# Substitutions in a minibinder against a putative pre-16S rRNA nuclease

The target is a putative pre-16S rRNA nuclease from Myxococcota, possibly one domain of it.

Target sequence: MVRVAALDLGEARVGVALADELSMYAHPRGFIPAKPRDAFLAKLKELVASEGITHWVVGLPLDMRGGEGDAARKVRLLSQQIADATGCEIELWDERLSTVQAKRHLDASDMKKRNKRAHIDEASAVVILQAFLDRPARVPSRR

Starting binder: QEEKLDEDEREIYSFYYEHIKRNINKLEKLAKSDDLQLKIEKLKQPLKKFKLLIKSGGSYKKVEKQYEKVVKEIEEIAKEIKEYLEQ

Structure prediction before any mutation:
């Protein structure tokens, strides 16, 4: 049984999106404080248990030429910690393949002090997950 | 207590409305039984209500409650479609 979720690994808050059981539709599923790390990982384990998550899609912030800077390296390291803690498989998703940056501007500093509503913290994770779910098939099926 | 949506919140809920609408169209193509088709058709009413609440600038609590209802119904229909296709 496959149940896919996505994480938008922000410095202060991590947005969560969850796919339906057909893996066709991504919806927001809350956010988790990024720190302290042990508490963050414990919350992810709770989500895995409650939702039956088997795979995490994690946005990978590559530069314009596909190179990895400091941000991408941090994401890879944290993703390994997430995999180890949750037992889930990790799918790293190139953020250049979606409009993630356009949705992240909604997290602008003007909204930082507000009680964030309307699932704004999850919007980037929804975009990431939906792009992953909508990815074209690479190999034709004979089935 | 019953706060109205601001412009940013309306924009976010409008994004989720369009997102839902596109995914209902995908589910409709997979719904192979008359029962499943009826359930998808019945979902269009709650979706229309969600849109109207966003446009009228309804209270945050009413809009969020309607959003959660629509998402839950989509998840239930997707599960039923999956079960139908796997039998």
């Amino acid at each position: 049984m496959v149940r896919v979720a996505a994480l938008d690994l922000g410095e202060a808050r991590v947005g969560v999106a969850l796919a339906d059981e057909l893996s066709m539709y991504a919806h927001p599923r809350g956010f988790i404080p990024a720190k302290p790390r042990d508490a963050f990982l414990a919350k992810l384990k709770e989500l895995v248990a409650s939702e039956g998550i088997t795979h995490w899609v994690v946005g990978l912030p590559l530069d314009m030429r596909g190179g990895e800077g400091d941000a991408a390296r941090k994401v890879r390291l944290l993703s390994q910690q997430i995999a180890d803690a949750t037992g889930c498989e990790i799918e790293l998703w190139d953020e250049r393949l979606s409009t993630v940056q356009a949705k992240r501007h909604l997290d602008a500093s003007d909204m930082k002090k507000r009680n964030k509503r309307a699932h704004i913290d999850e919007a980037s994770a929804v975009v990431i997950l939906q792009a992953f779910l909508d990815r074209p098939a690479r190999v034709p099926s004979r089935r | 207590q019953e706060e109205k949506l601001d412009e940013d919140e309306r924009e976010i809920y409008s994004f989720y409305y369009e997102h839902i609408k596109r995914n209902i169209n995908k589910l409709e193509k997979l719904a192979k039984s008359d029962d499943l088709q009826l359930k998808i058709e019945k979902l269009k009413q709650p979706l229309k209500k969600f849109k109207l609440l966003i446009k009228s600038g309804g209270s945050y609590k009413k809009v969020e409650k309607q959003y959660e209802k629509v998402v839950k119904e989509i998840e239930e229909i997707a599960k039923e479609i999956k079960e139908y296709l796997e039998q």

Nothing here comes from the bench: the structures and all effects on binding are a model's predictions.

Step 1. We begin with Q1N/D8Y in the binder. Gln1 has no lasting contact, while Asp8, on helix 1, rests against the target's Met111. The result is superior by the score and becomes the current lead. Asn1 stays unengaged, but Tyr8 meets target Ile120, as Glu9 now does too. An aromatic ring may suit this greasy spot, though the two substitutions are not separated.

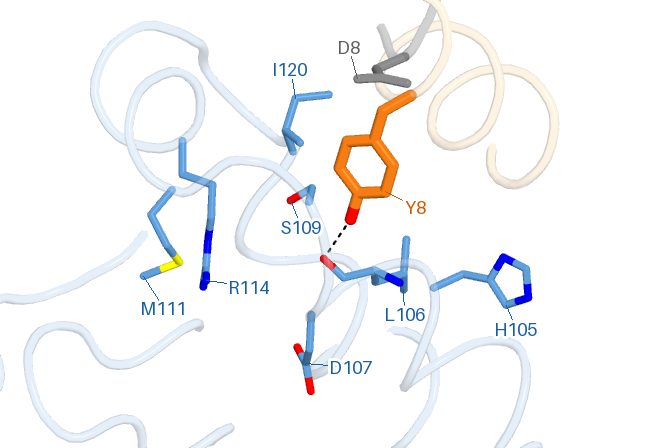
D8Y near target Leu106, Met111 and Ile120, with the old side chain gray, the new one orange and target residues blue. Dashes in these pictures mark polar contacts in a single prediction; the description keeps to bonds found in a majority of the models.

Step 2. Next comes Y16K/H19M. Binder Tyr16 lies among target Pro28, His119, Ala123 and Val126, hydrogen bonding to the backbone of His119 and Ala123. Binder His19 touches target Tyr25 and hydrogen bonds to Gln130 and the Ala26 backbone. By the score, this variant is far inferior. The model cannot place it reliably, so we have no new contacts to read. Putting a flexible, charged lysine in the ring's largely nonpolar site is a plausible cause.

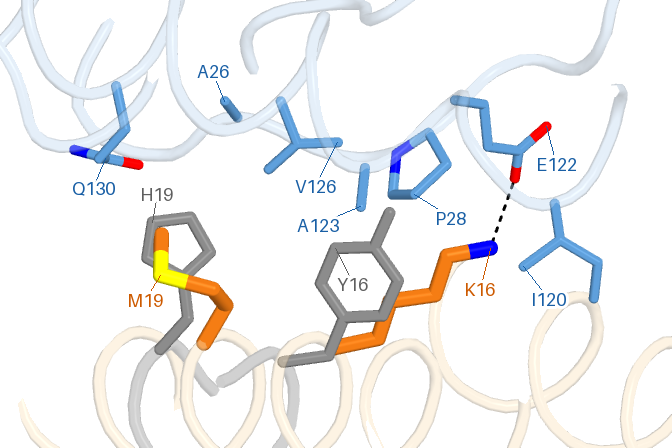
Y16K/H19M with target Ala26, Pro28, Ala123, Val126 and Gln130.

Step 3. In Y8L/E64I, we replace the tyrosine against target Ile120 and a helix 3 glutamate that hydrogen bonds to the target's Ala118 backbone. The pair is inferior by the score. Leu8 finds no regular partner, and Ile64 touches Ala118 but has no polar group to bond with it. Either loss could matter.

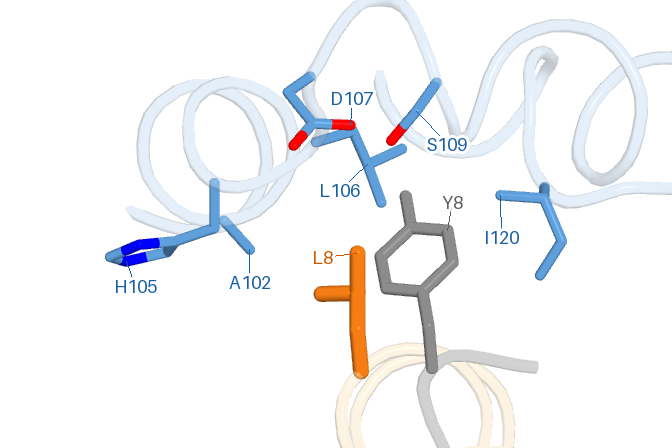
Y8L near target Leu106 and Ile120.

Step 4. Now take L5I/V71D/I74M. Leu5 grazes target Arg117, while on helix 3 Val71 lies against target His27 and Ile74 against Tyr25. The score rates this design superior, and it takes over as the current lead. Ile5 and Met74 keep the old partners, and Asp71 adds a hydrogen bond to His27. Binder Glu75 gives up its own bond to that histidine for a salt bridge with target Arg29. This polar rearrangement may explain the gain, but three residues change at once.

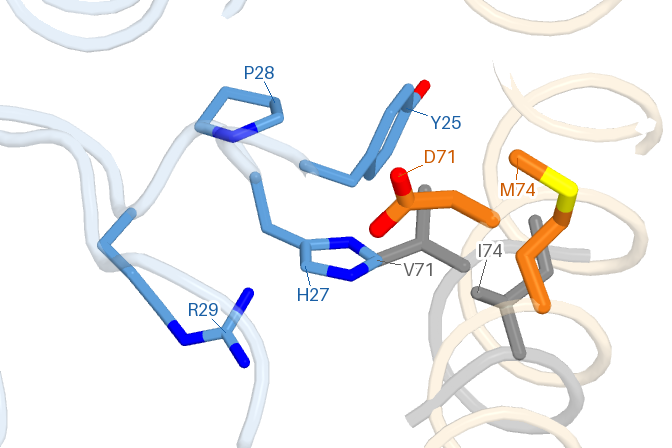
V71D/I74M beside target Tyr25, His27 and Arg29.

Step 5. With Y8D/H19N, we alter the tyrosine touching target Arg114 and Ile120, and the histidine touching Tyr25, Ala26, Val126 and Gln130. The score is about level, so the current lead stays. Asp8 contacts target Leu106, and Asn19 hydrogen bonds to Gln130. Neither ring appears essential, which tempers our reading of step 1.

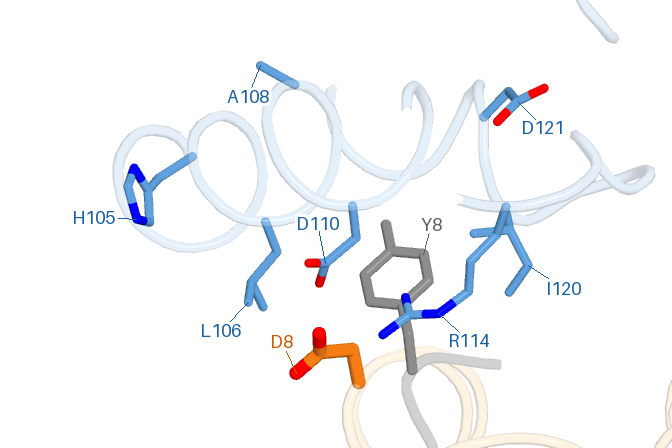
Y8D near target Leu106, Arg114 and Ile120.

Step 6. Both substitutions in Y67F/E75M fall on helix 3. Tyr67 sits on target Pro28, and Glu75 touches His27 while pairing with Arg29. This design is superior by the score, and we carry it forward as the current lead. Phe67 reaches both Pro28 and His119, Met75 spreads across Asp20, Tyr25 and His27, and binder Asp71 gains a hydrogen bond to Tyr25. Broader packing seems to outweigh the lost salt bridge.

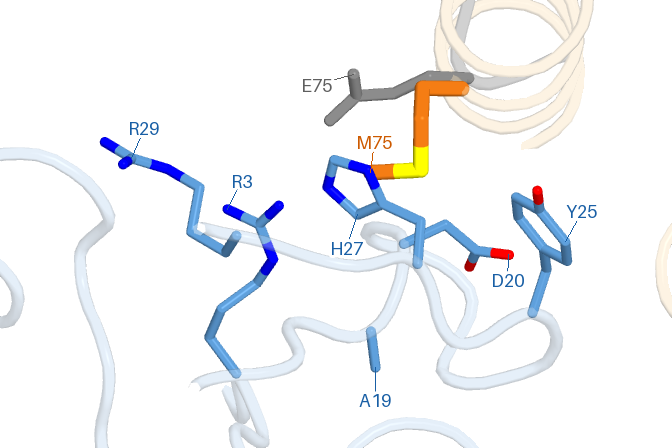
E75M with target Asp20, Tyr25, His27 and Arg29.

Step 7. We turn to Y8D/E64K/A78P. Tyr8 contacts target Leu106, Arg114 and Ile120, Glu64 contacts Ala118, and Ala78 contacts Asp20 and Leu22. The score hardly moves, and the substitutions are dropped. Asp8 forms a salt bridge with Arg114, perhaps making up for the missing ring. Lys64 shifts to target Arg117, and Pro78 keeps the alanine's neighbours.

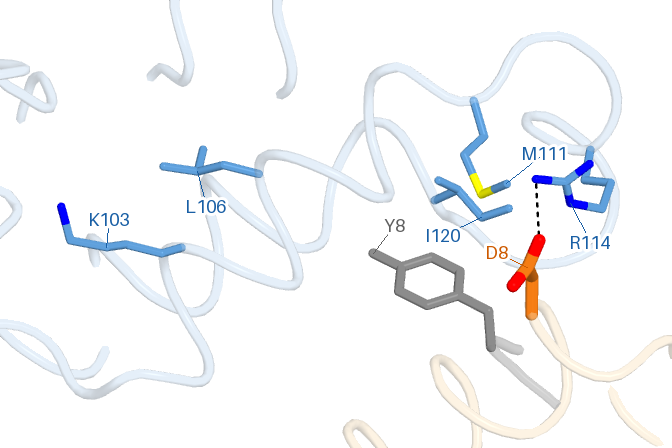
Y8D near target Leu106, Arg114 and Ile120.

Step 8. Y16L/F67L replaces two binder rings that share target Pro28 and His119, with Tyr16 also reaching Ala123 and Val126. What we get is far inferior by the score. Leu16 retains only Val126, and Leu67 merely brushes Pro28. Being hydrophobic is apparently not enough: leucine lacks the reach of these rings and the tyrosine's hydroxyl.

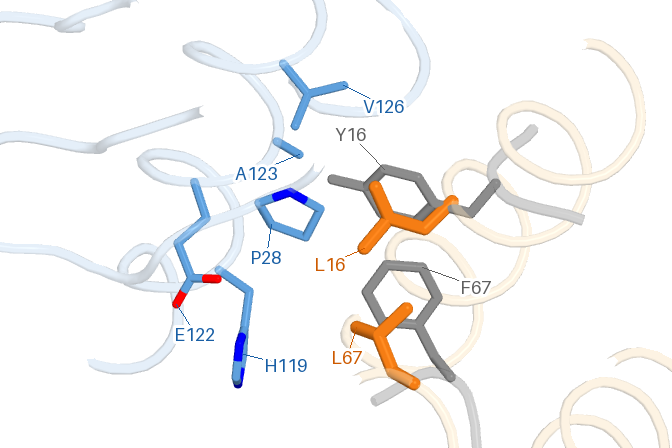
Y16L/F67L around target Pro28, His119, Ala123 and Val126.

Step 9. Along helix 1 we make F15V/I20E/N23M. Phe15 covers target Lys103, Val126 and Val127, while Ile20 and Asn23 flank Tyr25. The score judges the trio inferior. Val15 only skims Val127, Glu20 hydrogen bonds to Tyr25, and Met23 extends to Asp20 and Met24. Binder Tyr16 and His19 each lose a hydrogen bond to the target backbone. The cost may come from shrinking position 15 with nothing in return, or from placing a charge at 20.

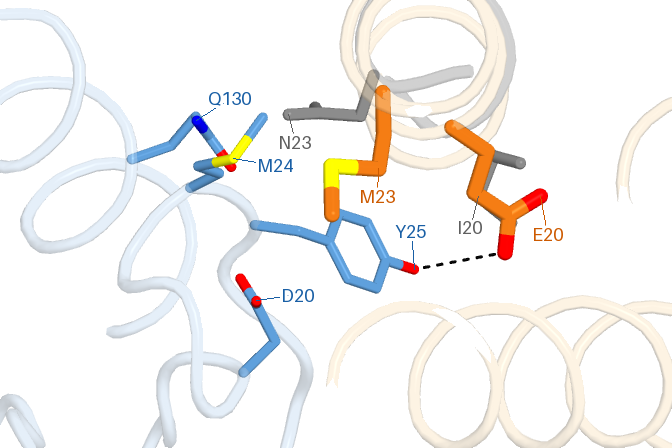
I20E/N23M beside target Asp20, Met24 and Tyr25.

Step 10. Consider K4E/D71I. Lys4 is only in glancing contact with target Arg117, whereas Asp71 hydrogen bonds to both Tyr25 and His27. The variant proves far inferior by the score. Glu4 remains marginal. Ile71 lies against His27 and Pro28 without either bond, and binder His19 and Ile20 lose touch with Tyr25. This suggests that the aspartate helps organize the packing around that tyrosine.

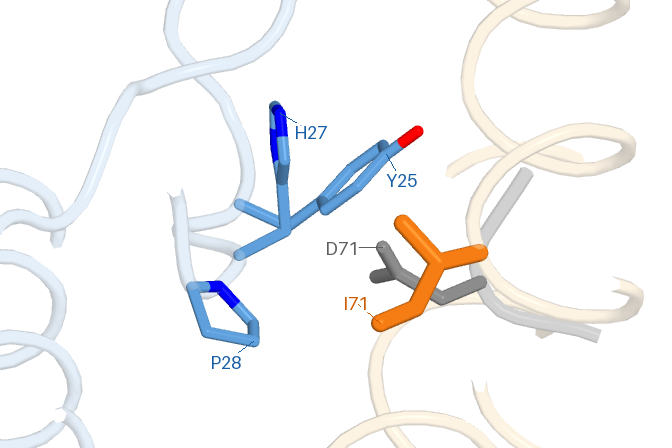
D71I with target Tyr25, His27 and Pro28.

Step 11. H19N/E64A changes the histidine bonded to the target's Ala26 backbone and the glutamate resting on Ala118. By the score, it is about even with the current lead, which we keep. Asn19 hydrogen bonds to target Gln130 instead, and Ala64 scarcely reaches His119. A new salt bridge from binder Glu11 to target Lys103 may offset the lost contacts.

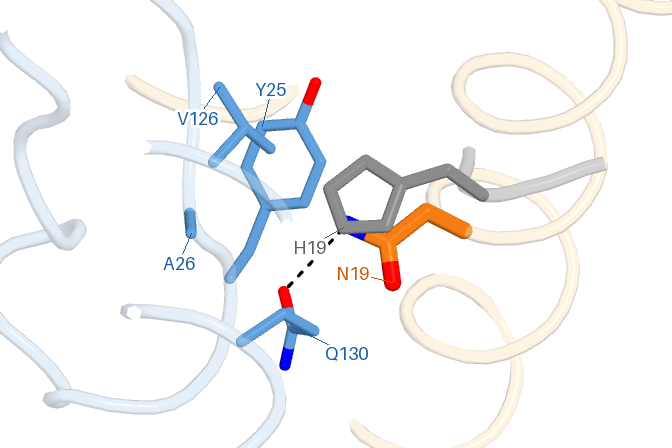
H19N near target Tyr25, Ala26, Val126 and Gln130.

Step 12. In E3D/H19I, we shorten the glutamate that pairs with target Arg117 and replace the histidine beside Tyr25, Ala26, Val126 and Gln130. The score shows no real difference, and neither substitution is kept. Asp3 loses the salt bridge, while Ile19 touches Tyr25 and Gln130 without a hydrogen bond. Binder Arg22 picks up target Asp134. Position 19 seems able to take a nonpolar residue, which points toward Y16K as the trouble in step 2.

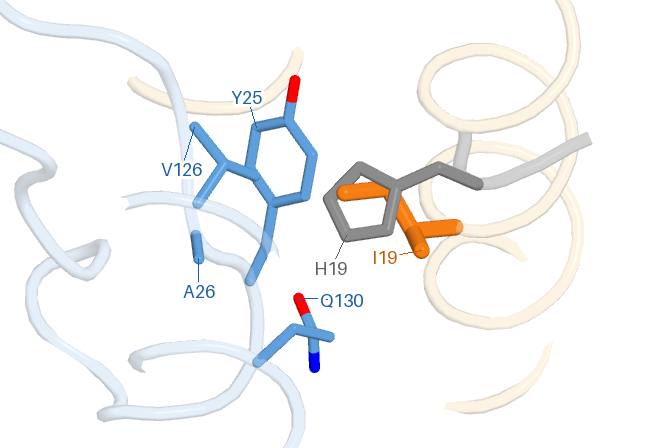
H19I near target Tyr25, Ala26, Val126 and Gln130.

Step 13. Next is E3K/H19N/Y60L. Glu3 and His19 start as before, and Tyr60 leans on target Arg117 and hydrogen bonds to the Ala118 backbone. This scores much like the current lead and is set aside. Lys3 and Leu60 disengage, while Asn19 bonds to both Ala26 and Gln130. Binder Asp6 now pairs with Arg117, so the acidic partners of that arginine may be interchangeable.

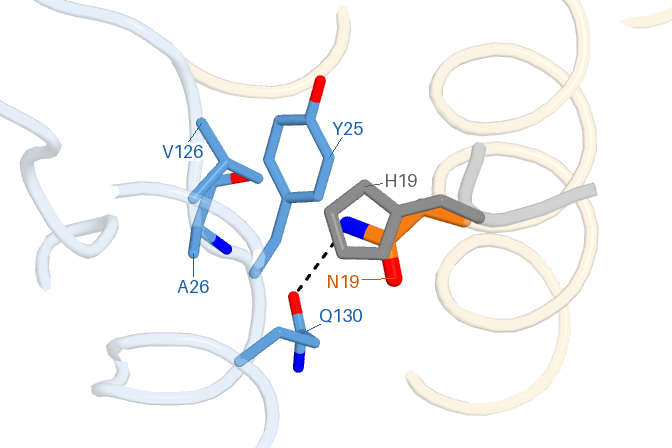
H19N with target Ala26 and Gln130.

Step 14. Y8D/H19N returns, now on the design from step 6, where Tyr8 touches target Leu106, Arg114 and Ile120 and His19 bonds to Ala26. The score is essentially unchanged, as is the current lead. Asp8 just grazes Leu106, and Asn19 hydrogen bonds to Ala26 and Gln130. The amide looks like a fair substitute for the histidine ring.

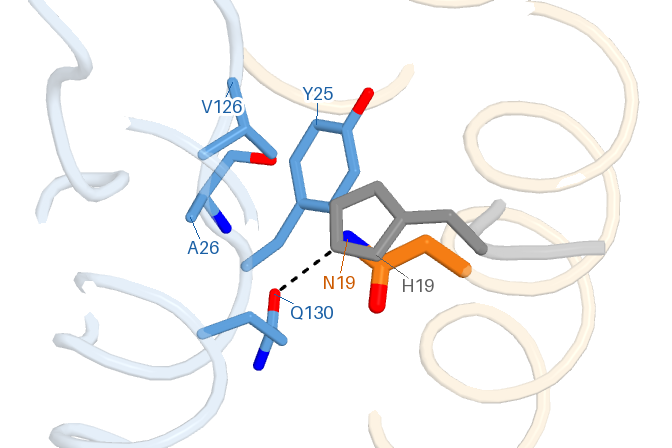
H19N among target Tyr25, Ala26, Val126 and Gln130.

Step 15. With E64I/D71T, we change the glutamate on target Ala118 and the aspartate bonded to Tyr25 and His27. The outcome is inferior by the score. Ile64 still meets Ala118, but Thr71 only rests against His27, probably a poor replacement for a carboxylate that holds two partners. Ile64 could share the blame, since it also appears in step 3.

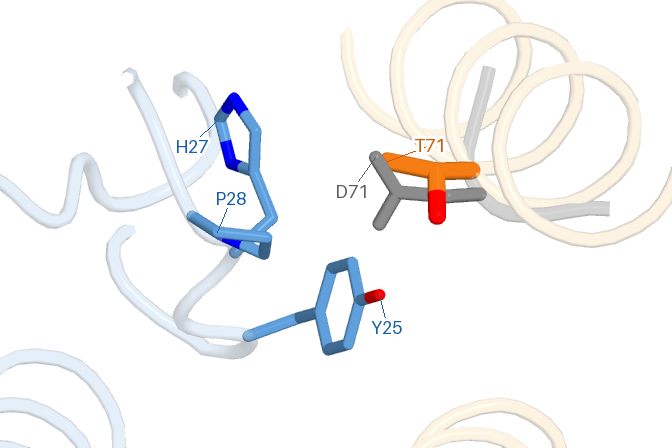
D71T beside target Tyr25, His27 and Pro28.

Step 16. K26E/K82N removes two binder lysines. Lys26 touches target Met24 and forms a salt bridge with Asp134, and Lys82 lies along Glu21 and Leu22. By the score, the result is far inferior. The packing partners survive, but the Lys26 salt bridge goes, although binder Arg22 now pairs with Asp134. The likely reason is electrostatic: two positive charges vanish and a negative one appears near acidic target residues.

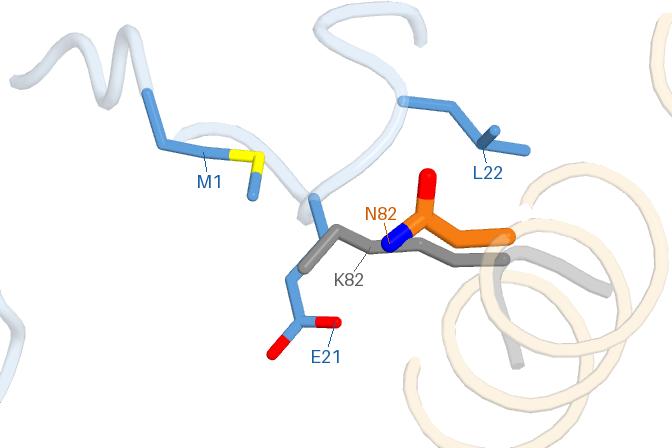
K82N near target Met1, Glu21 and Leu22.

Step 17. F15E/Y60L replaces the ring over target Lys103, Val126 and Val127, and the ring at Arg117 and Ala118. The score comes out about the same, leaving the current lead in place. Glu15 makes a salt bridge with Lys103, and Leu60 stays on Arg117. That charge pair may repay the lost packing in a way valine could not in step 9.

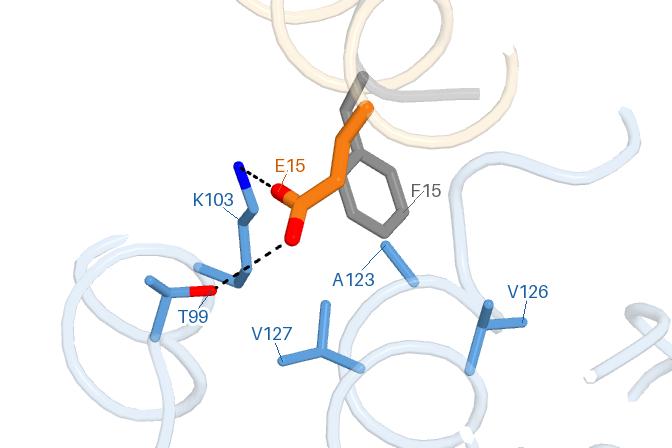
F15E with target Lys103, Val126 and Val127.

Step 18. Here we make I5V/L30F/E68W. Ile5 brushes target Arg117, Leu30 sits on Met24, and Glu68 hydrogen bonds to His119. The variant is neither superior nor inferior by the score, and is not adopted. Val5 and Phe30 keep the same partners, while Trp68 trades His119 for packing on Pro28. The extra bulk seems to be tolerated without benefit.

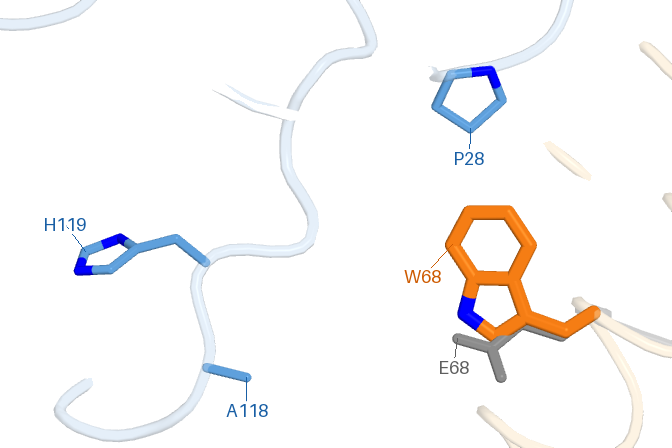
E68W near target Pro28, Ala118 and His119.

The best design overall is the one from step 6, carrying Q1N/L5I/D8Y/Y67F/V71D/I74M/E75M. It is far superior to the start by the score, and its interface is predicted with confidence.

Final binder: NEEKIDEYEREIYSFYYEHIKRNINKLEKLAKSDDLQLKIEKLKQPLKKFKLLIKSGGSYKKVEKQFEKVDKEMMEIAKEIKEYLEQ

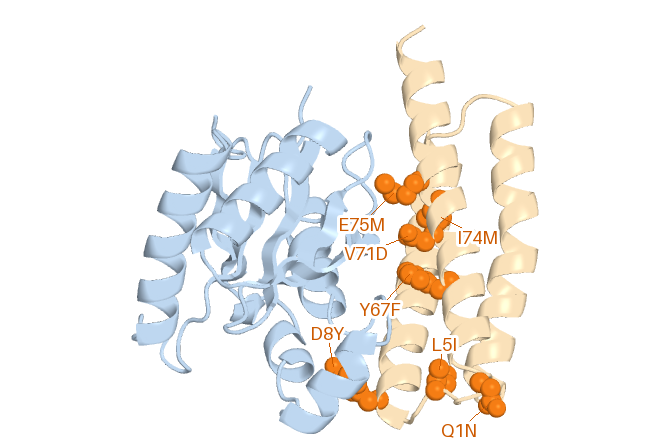
The whole final complex, with the target pale blue, the binder pale orange and the side chains that differ from the start as orange spheres.

So what does this target want? Since substitutions always come in groups, we are inferring each position's role. The predictions favor a binder with aromatic rings around target Pro28 and His119: tyrosine at 16, whose hydroxyl can reach the target backbone, and phenylalanine at 67. Around target Tyr25 and His27, they favor a hydrogen-bonding aspartate at 71, with nonpolar support from Ile20, Met74 and Met75. They also favor keeping the binder's Lys26 and Lys82 near target Asp134 and Glu21.

Other binder positions allow a choice: tyrosine or aspartate at 8, phenylalanine or glutamate at 15, and histidine, asparagine or isoleucine at 19. Positions 3 and 60 look forgiving too. For predicted binding, the things to avoid are lysine or leucine at 16, isoleucine or threonine at 71, and the loss of positive charge facing the target's acidic residues, with isoleucine at 64 and valine at 15 also suspect.